The target was the Prevent-host-death family protein from Nocardia, and the binder was an antibody Fv with a heavy chain (H:) and a light chain (L:), each numbered sequentially from its first residue.

Target: MHFEEFRAVGALDEEIAADLADVASRYGSYVTISCHGRTVHALVLPMCWDVLQIRAGDLVTVITERGHRPSNDEDRRALQDFVDSFHRLTTPRRAVALQ
Starting parent, H: then L: VH: QVQLVQSGAEVKKPGSSVKVSCKASGYTFGDYFLHWVRQAPGQGLEWIGYIYAEYDMIEYNQKFKDKATITADESTNTAYMELSSLRSEDTAVYYCARAYGGLDYWGQGTLVTVSS VL: DIQMTQSPSTLSASVGDRVTITCSASSSVNFVHWYQQKPGKAPKLLIYTTNNLQSGVPARFSGSGSGTEFTLTISSLQPDDFATYYCHQARIKTSTFGQGTKVEVK

Backbone model:
Amino acid sequence: MHFEEFRAVGALDEEIAADLADVASRYGSYVTISCHGRTVHALVLPMCWDVLQIRAGDLVTVITERGHRPSNDEDRRALQDFVDSFHRLTTPRRAVALQ
Amino acid sequence: QVQLVQSGAEVKKPGSSVKVSCKASGYTFGDYFLHWVRQAPGQGLEWIGYIYAEYDMIEYNQKFKDKATITADESTNTAYMELSSLRSEDTAVYYCARAYGGLDYWGQGTLVTVSS
Amino acid sequence: DIQMTQSPSTLSASVGDRVTITCSASSSVNFVHWYQQKPGKAPKLLIYTTNNLQSGVPARFSGSGSGTEFTLTISSLQPDDFATYYCHQARIKTSTFGQGTKVEVK
Repeated sequence: MHFEEFRAVGALDEEIAADLADVASRYGSYVTISCHGRTVHALVLPMCWDVLQIRAGDLVTVITERGHRPSNDEDRRALQDFVDSFHRLTTPRRAVALQ
Repeated sequence: QVQLVQSGAEVKKPGSSVKVSCKASGYTFGDYFLHWVRQAPGQGLEWIGYIYAEYDMIEYNQKFKDKATITADESTNTAYMELSSLRSEDTAVYYCARAYGGLDYWGQGTLVTVSS
Repeated sequence: DIQMTQSPSTLSASVGDRVTITCSASSSVNFVHWYQQKPGKAPKLLIYTTNNLQSGVPARFSGSGSGTEFTLTISSLQPDDFATYYCHQARIKTSTFGQGTKVEVK
């Protein structure tokens, strides 16, 4: 079991949820994401992303657990890929311009 | 051991209703979507709807929105589907199935026969 | 609703054949799942999320595709593989099965 806890840089939407489910689908690991004491499986995130109520600054936890063909490296790679993708996909396309 | 056990076969008259149960064991019932799927004799699979009991989320295939009512009782780890105003074309095997990604565990099916 | 169309509807094959079944979605989907069903039995999950083999499923089964086009391949058909196969998608709020592909003895 591997996990990471971080502050969200932005909210989810339908498109981001679908992209995160695609990331999770590359791995045999069980991937869960939690916010506000609510937890869902990443593969079904497109159907239920809004129950997490993720907003910028919220504390998010992602956990990877061994699937049917457990590999210590697979869970770690799945976690890293999912969290990196979460940050990339939720970062605003254009940063606030310098004043 | 994940297991879904459904209620027994039913023979019903047109215009009546039926309530099929699906008792889950071996996992945390509310943490997973539970789907209902039907199969008429000699036909393919047809999705009816799902429930995500932890968050009280329920969705239906538009075709069944006025036909089926899906509920759950988390205290007994049991999902229910009620079919109303039964017609002969509702004769089918009805399955419940758990979803993680795909529908990885299925109940044994419940045959509902609607005849006069 | 997203419609899933399988091709072919019926396929005659011999033991040892390479079998390919296709599933076309009416609009883009994330991934599909594949099920095997034998008469009188509940469907059995073979492949989830396009290309992940379910536990206990033989390695001769594989899946691929993206967007609107997906395939299930059986590399060398075995006697146990004569069955009906369904693709399935569950994108945002709704779920749809393909109409099925029956693989039968040639």

The structures and binding effects below were all calculated; none was measured.

The first candidate carried H:Tyr55→Val and H:Met57→His in CDR-H2, with L:Ser55→Lys in CDR-L2. In the parent, H:Tyr55 lay against target Arg38 and Val51 and hydrogen-bonded to the backbone of target Thr39. H:Met57 covered target Cys48 and Val51, while L:Ser55 had no steady contact. Together, the changes seemed to hurt, with a large predicted loss. The model did not settle on a reliable pose, so no new contacts could be read. Valine cannot replace tyrosine's hydrogen bond or its aromatic surface, a likely part of the loss, though the three mutations were not separated. The parent stayed.

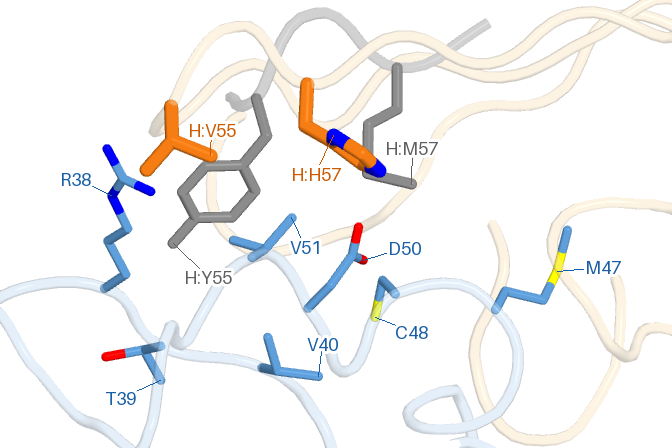
Close-up of H:Tyr55→Val and H:Met57→His near target Arg38, Thr39, Val40, Met47, Cys48, Asp50 and Val51, with the old side chains gray, the new ones orange and the target's residues blue. These views use one predicted model apiece and draw its polar contacts as dashes; some don't hold up in repeat predictions, and the text doesn't count them.

The next candidate combined L:Leu53→Val in CDR-L2 with L:Lys93→Ile in CDR-L3. L:Leu53 had no steady target contact, and L:Lys93 only grazed target Met47. Relative to the parent, the pair probably bound much worse, by prediction. The modelled complex lost its defined arrangement. The parent's contacts were too slight to explain so large a drop; removing the lysine's positive charge may have mattered on a target surface rich in acids. The parent was kept.

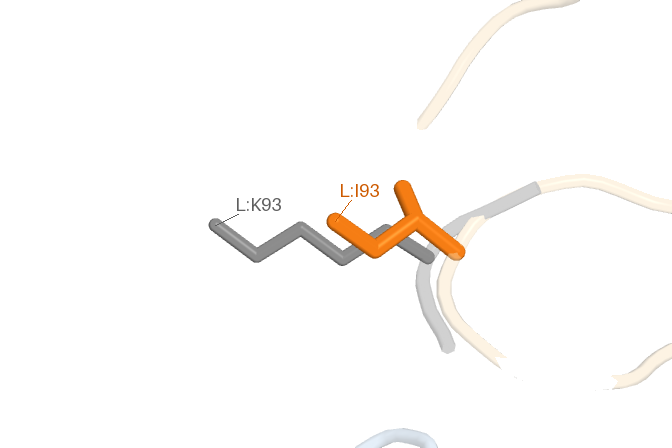
Close-up of L:Lys93→Ile, with no target residue close enough to be drawn.

Three mutations came next: H:Phe33→Tyr in CDR-H1, H:Tyr52→Asp in CDR-H2 and L:Leu53→Phe in CDR-L2. H:Phe33 was packed among target Val44, Met47 and Cys48; H:Tyr52 rested on target Val40 and Cys48; L:Leu53 again touched nothing steadily. The predicted consequence was strongly weakened binding. No dependable pose emerged. Aspartate puts a charge where tyrosine had met largely nonpolar side chains, a plausible cause, but the contributions remained entangled. The parent did not change.

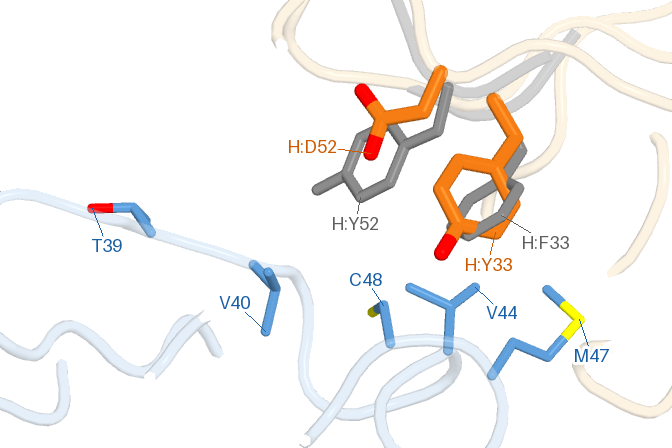
Close-up of H:Phe33→Tyr and H:Tyr52→Asp, laid onto the parent's pose, with target Thr39, Val40, Val44, Met47 and Cys48.

The fourth candidate held H:Asp31→Glu in CDR-H1 and H:Gly101→Glu in CDR-H3. H:Asp31 skimmed target His41, and H:Gly101 skimmed target Leu43 and Val44. Taken together, the mutations appeared to disfavor binding heavily in the predictions, and the interface could not be placed with confidence. The first mutation kept its charge and added only length. The second put a long, charged side chain beside nonpolar target residues, which makes it the likelier culprit, though neither was tested alone. The parent carried on.

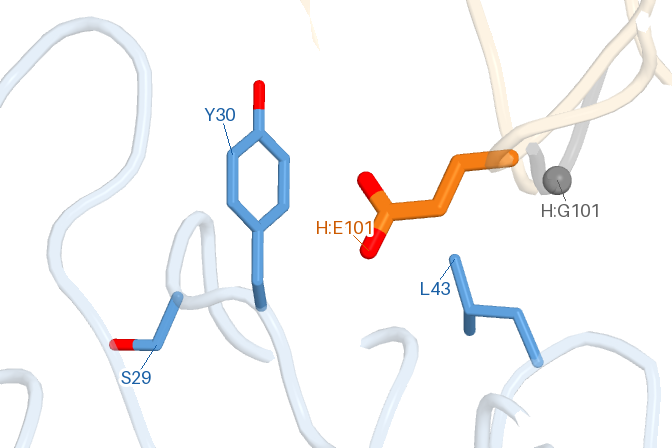
Close-up of H:Gly101→Glu, laid onto the parent's pose, with target Ser29, Tyr30 and Leu43.

Position 101 was then revisited with H:Gly101→Ala, alongside L:Asn52→Lys in CDR-L2. The glycine made only glancing contact with target Leu43 and Val44, while the asparagine side chain hydrogen-bonded to the backbone of target Ser25. The paired change seemed to help, a clear predicted gain. H:Ala101 now packed against target Leu43, and L:Lys52 kept the bond to Ser25 while reaching over target Tyr27. A small methyl group suits a nonpolar neighbor, but the gain belonged to the pair. Both mutations entered the new parent.

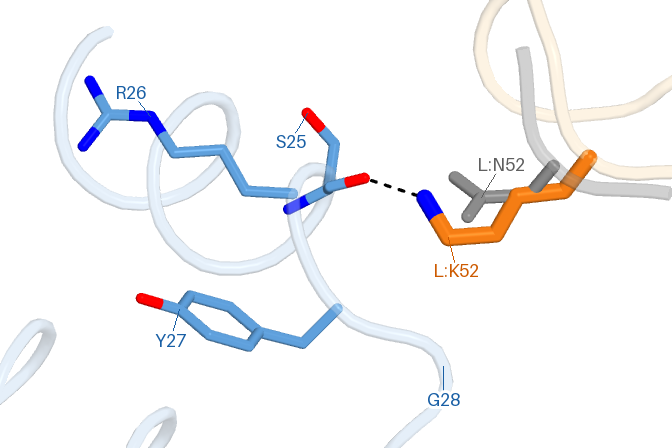
Close-up of L:Asn52→Lys near target Ser25, Arg26, Tyr27 and Gly28.

On that parent came H:Tyr55→Thr, H:Tyr100→Met and L:Lys93→Tyr. H:Tyr55 still held target Arg38, Val51 and the Thr39 backbone. H:Tyr100, in CDR-H3, packed on target Tyr30, His41 and Leu43. L:Lys93 now touched target Met47, hydrogen-bonded to its backbone and formed a salt bridge with target Asp50. Relative to the parent, the candidate was predicted to bind far worse, and no trustworthy pose was found. Tyrosine at L:93 gave up the positive charge facing Asp50, and threonine at H:55 gave up an aromatic ring; either could have contributed. All three were dropped.

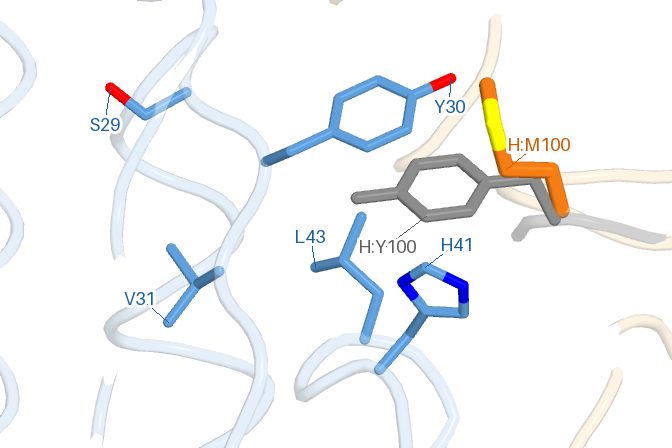
Close-up of H:Tyr100→Met, laid onto the parent's pose, with target Ser29, Tyr30, Val31, His41 and Leu43.

H:Phe33→Leu was tried alone. The phenylalanine, in CDR-H1, packed on target Val44, Met47 and Cys48. The predicted consequence was strengthened binding, by a clear margin. H:Leu33 kept Val44 and Met47 but released Cys48. Nearby, H:Tyr50 gained a hydrogen bond to the backbone of target Met47, and H:Tyr52 gained one to that of Thr39 while leaving Val40. The smaller nonpolar side chain may have let these tyrosines settle better. The leucine joined the parent.

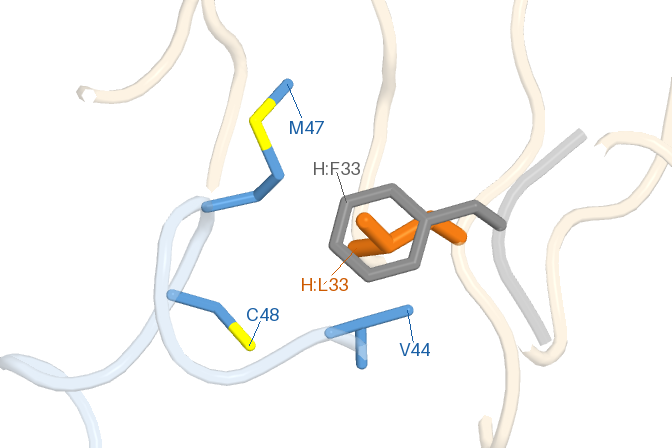
Close-up of H:Phe33→Leu near target Val44, Met47 and Cys48.

Next were L:Phe31→Leu in CDR-L1 and L:Lys93→Thr in CDR-L3. L:Phe31 covered target Ala21, Asp22 and Ser25; L:Lys93 touched Met47, bridged to Asp50 and shared a backbone-to-backbone hydrogen bond with target Pro46. Taken together, these mutations appeared strongly unfavorable to binding in the predictions, without a settled pose. Threonine cannot form the salt bridge, and leucine lacks the phenylalanine's broad ring; the model did not say which mattered more. The parent was retained.

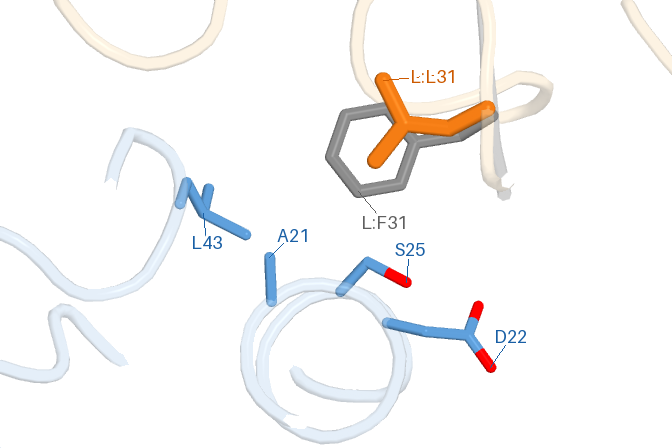
Close-up of L:Phe31→Leu, laid onto the parent's pose, with target Ala21, Asp22, Ser25 and Leu43.

The following candidate paired H:Tyr100→Leu with L:Asn30→Tyr in CDR-L1. H:Tyr100 packed on target Tyr30, His41 and Leu43, and L:Asn30 on target Ala18 and Asp22. The combined change seemed to do nothing to predicted binding. H:Leu100 kept Tyr30 and His41 but lost Leu43, and H:Tyr32 let go of His41. L:Tyr30 added target Asp19, including a hydrogen bond. Gains on one side may have offset losses on the other. Neither mutation was carried forward.

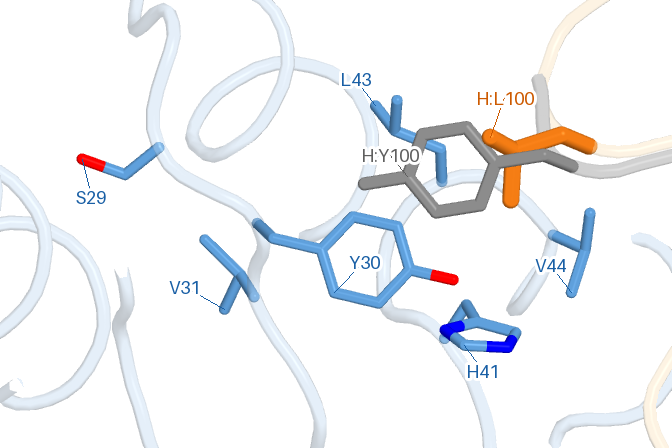
Close-up of H:Tyr100→Leu near target Ser29, Tyr30, Val31, His41, Leu43 and Val44.

Then came H:Ala101→Val, L:Thr49→Gln and L:Arg91→Lys. H:Ala101 packed on target Leu43; L:Thr49, in CDR-L2, on target Ser25 and Leu43; and L:Arg91, in CDR-L3, on target Ala18, with a salt bridge to target Glu15. Relative to the parent, the trio probably bound far worse, again by prediction. H:Val101 merely brushed Leu43, L:Gln49 lost it, and L:Lys91 traded the salt bridge for faint contact with target Glu14 and Pro46. Losing that bridge was a likely cost, but three weakened sites shared the result. The parent held.

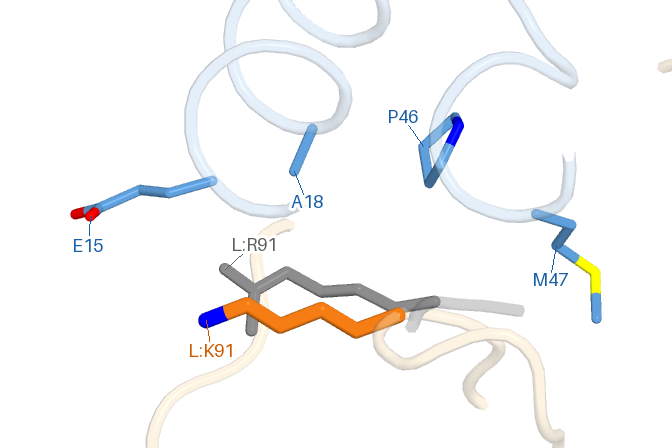
Close-up of L:Arg91→Lys near target Glu15, Ala18, Pro46 and Met47.

H:Leu33→Asp, H:Tyr52→Arg and L:Ile92→Leu followed. H:Leu33 packed on target Val44 and Met47; H:Tyr52 packed on Cys48 and bonded to the Thr39 backbone; L:Ile92, in CDR-L3, met target Pro46 backbone to backbone. The predicted consequence was severely weakened binding, with no contacts that could be trusted. Two charged side chains facing a mostly nonpolar patch offered the simplest explanation, though the set was not dissected. The parent remained.

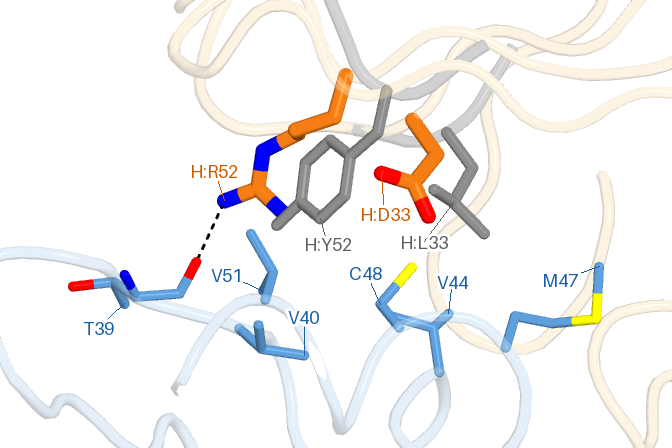
Close-up of H:Tyr52→Arg and H:Leu33→Asp near target Thr39, Val40, Val44, Met47, Cys48 and Val51.

H:His35→Phe, in CDR-H1, was joined with L:Thr49→Glu. The histidine barely met target Met47, whereas the threonine packed on target Ser25 and Leu43. Taken together, the two appeared to disfavor binding by a wide predicted margin, and the complex had no well-defined pose. Glutamate brought a negative charge up to Leu43, on a side of the target that already bears acids, so it was a reasonable suspect; the phenylalanine could not be excluded. Neither was kept.

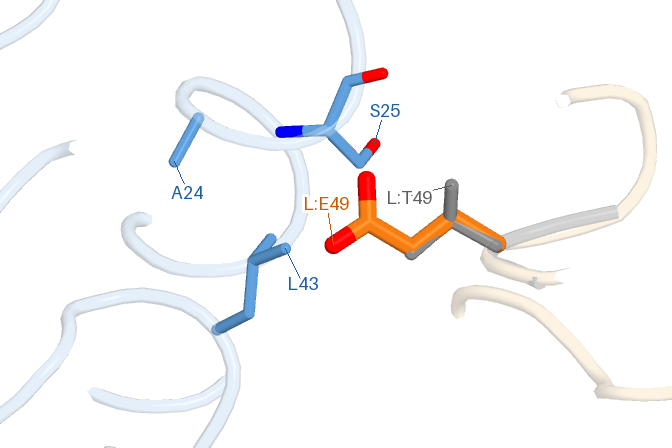
Close-up of L:Thr49→Glu, laid onto the parent's pose, with target Ala24, Ser25 and Leu43.

Another pair was H:Tyr52→Lys with H:Tyr100→Phe. H:Tyr52 held the Thr39 backbone and Cys48; H:Tyr100 packed on target Tyr30, His41 and Leu43. The joint change seemed to hurt badly, as predicted binding fell far below the parent's. H:Lys52 scarcely touched Thr39, while H:Phe100 kept Tyr30 and His41. The lost tyrosine contacts at H:52 were the more likely cause, since H:Leu100 had also given up Leu43 without a predicted penalty in its own pairing. The parent went on unchanged.

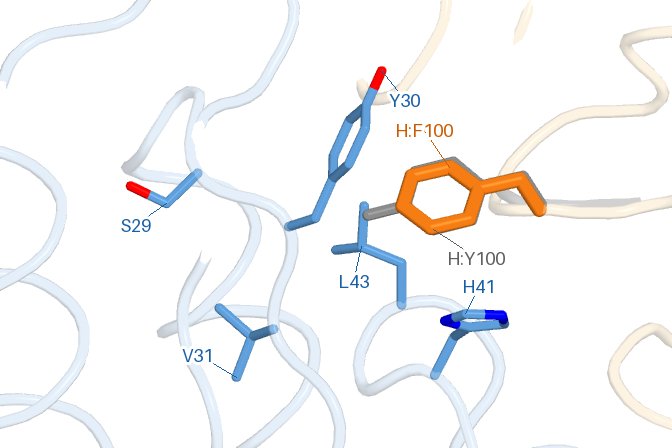
Close-up of H:Tyr100→Phe near target Ser29, Tyr30, Val31, His41 and Leu43.

The next candidate carried H:Tyr100→Glu, L:Ile92→Lys and L:Thr94→Arg. H:Tyr100 had its usual packing on target Tyr30, His41 and Leu43, L:Ile92 its backbone link to Pro46, and L:Thr94, in CDR-L3, a faint touch on Met47. Relative to the parent, this combination probably bound better, a plain predicted gain. L:Lys92 kept the backbone link, packed on target Glu14 and formed a salt bridge with Glu15, a natural match of charges. H:Glu100 retained only a backbone hydrogen bond to His41, and L:Arg94 still just brushed Met47, so the contacts did not show how either might help. All three were carried forward.

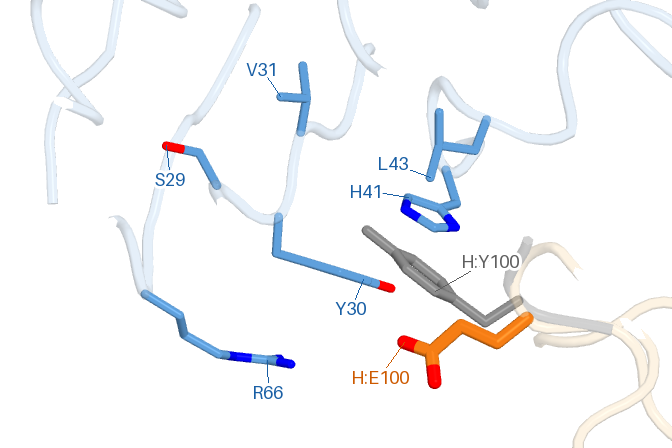
Close-up of H:Tyr100→Glu near target Ser29, Tyr30, Val31, His41, Leu43 and Arg66.

L:Ala90→Ser, in CDR-L3, was a single mutation at a residue packed on target Met47. The predicted consequence was preserved binding. L:Ser90 still packed on Met47, and L:Arg91 gained Ala18, while L:Lys92 and L:Lys93 lost their backbone links to Pro46. The two side chains are similarly small, which probably explains the tolerance. The alanine stayed in the parent.

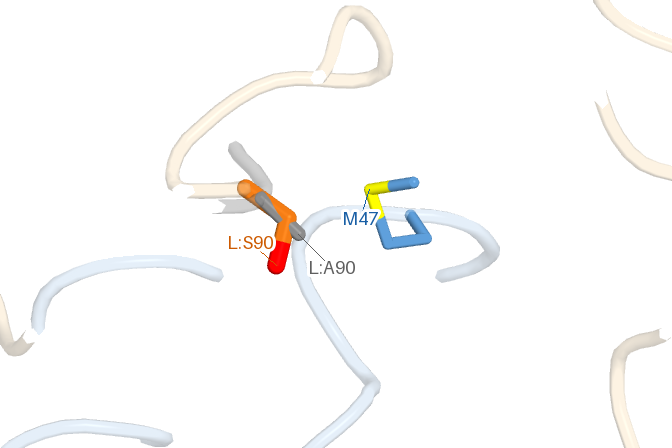
Close-up of L:Ala90→Ser near target Met47.

L:Lys92→Val then tested one of the newer lysines alone. It packed on Glu14, bridged to Glu15 and bonded through its backbone to Pro46. Taken on its own, the mutation appeared binding-neutral in the predictions. L:Val92 only grazed Glu14 and Met47, although H:Leu33 regained Val44 and L:Arg91 gained Ala18. The salt bridge was therefore probably worth little here, perhaps because L:Arg91 also pairs with Glu15. The lysine was left in place.

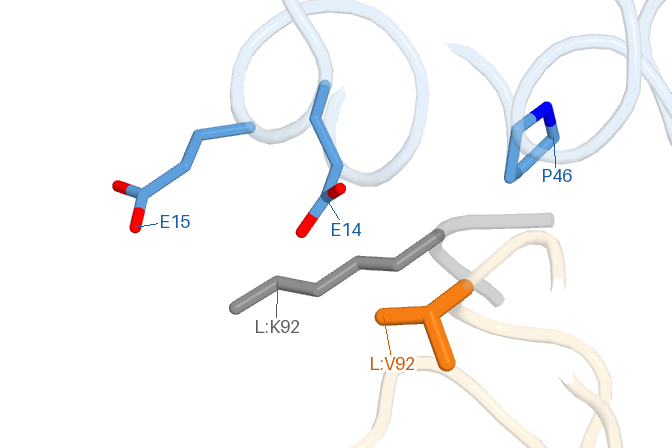
Close-up of L:Lys92→Val near target Glu14, Glu15 and Pro46.

L:Lys52→Ser was likewise tested alone. The lysine side chain hydrogen-bonded to the backbones of target Ser25 and Tyr27. The change seemed to do nothing to predicted binding, even though L:Ser52 had no steady contact with the target. A flexible lysine may pay about as much to be held still as its bonds return. The parent kept its lysine.

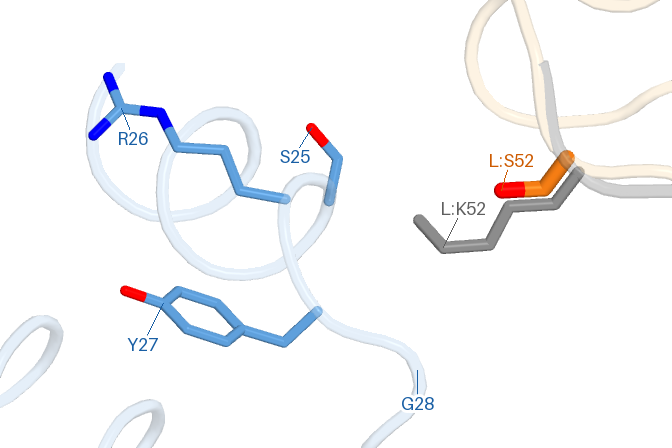
Close-up of L:Lys52→Ser near target Ser25, Arg26, Tyr27 and Gly28.

Last came L:Phe31→Ile, also alone. The phenylalanine packed on target Ala21, Ser25 and Leu43. Relative to the parent, the candidate probably bound worse, a plain rather than drastic predicted loss. L:Ile31 touched Asp22 and Ser25 but gave up Ala21 and Leu43, and H:Glu100 lost its backbone bond to His41. Isoleucine lacks the ring's breadth, which likely left the nonpolar contact incomplete. The mutation was not kept.

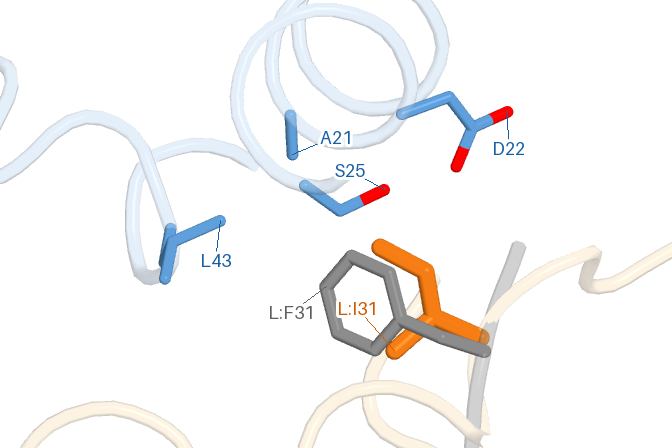
Close-up of L:Phe31→Ile near target Ala21, Asp22, Ser25 and Leu43.

The best design was thus the parent from the H:Glu100, L:Lys92 and L:Arg94 step, which also carried H:Leu33, H:Ala101 and L:Lys52. It was predicted to bind far better than the starting design.

Final design, H: then L: VH: QVQLVQSGAEVKKPGSSVKVSCKASGYTFGDYLLHWVRQAPGQGLEWIGYIYAEYDMIEYNQKFKDKATITADESTNTAYMELSSLRSEDTAVYYCARAEAGLDYWGQGTLVTVSS VL: DIQMTQSPSTLSASVGDRVTITCSASSSVNFVHWYQQKPGKAPKLLIYTTNKLQSGVPARFSGSGSGTEFTLTISSLQPDDFATYYCHQARKKRSTFGQGTKVEVK

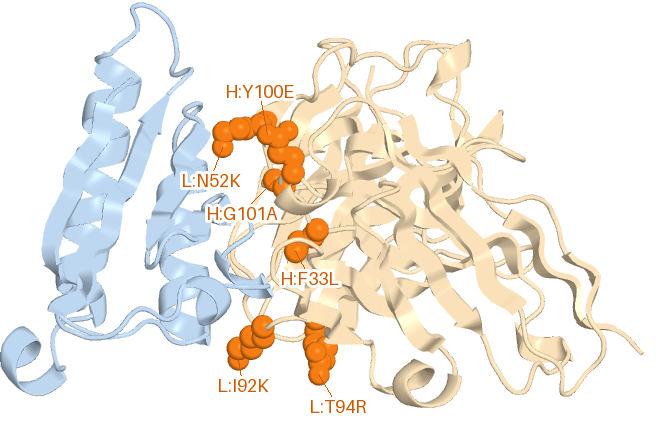
The whole final complex, with the target pale blue, the binder pale orange and the side chains that differ from the start shown as orange spheres.

For this target, the predictions favored a nonpolar and aromatic heavy-chain surface over target Val44, Met47, Cys48 and Val51. H:Tyr50, H:Tyr52 and H:Tyr55 combined packing with side-chain hydrogen bonds to the target's backbone. Every replacement tried at H:52 (Asp, Arg, Lys) or H:55 (Val, Thr) fell in a group predicted to be far worse. H:33 favored leucine, the one clean gain; tyrosine and aspartate there appeared only in losing groups. H:101 seemed to want something small: alanine came with a gain, glutamate and valine with losses, always in company. H:100 was more permissive, since leucine and glutamate both sat in acceptable combinations.

On the light chain, L:31 called for phenylalanine, with the isoleucine test the clearest evidence. L:93 favored lysine, which faces target Asp50; isoleucine, tyrosine and threonine all accompanied large predicted losses. L:Arg91 paired with target Glu15, and L:Thr49 fitted near Leu43, though their replacements were only tested together with others. L:52, L:90 and L:92 tolerated the single changes tried, so their contacts are poor guides to predicted strength. The main things to avoid were charges set against the nonpolar patch and the loss of the tyrosines, of L:Phe31 or of the positive charge at L:93.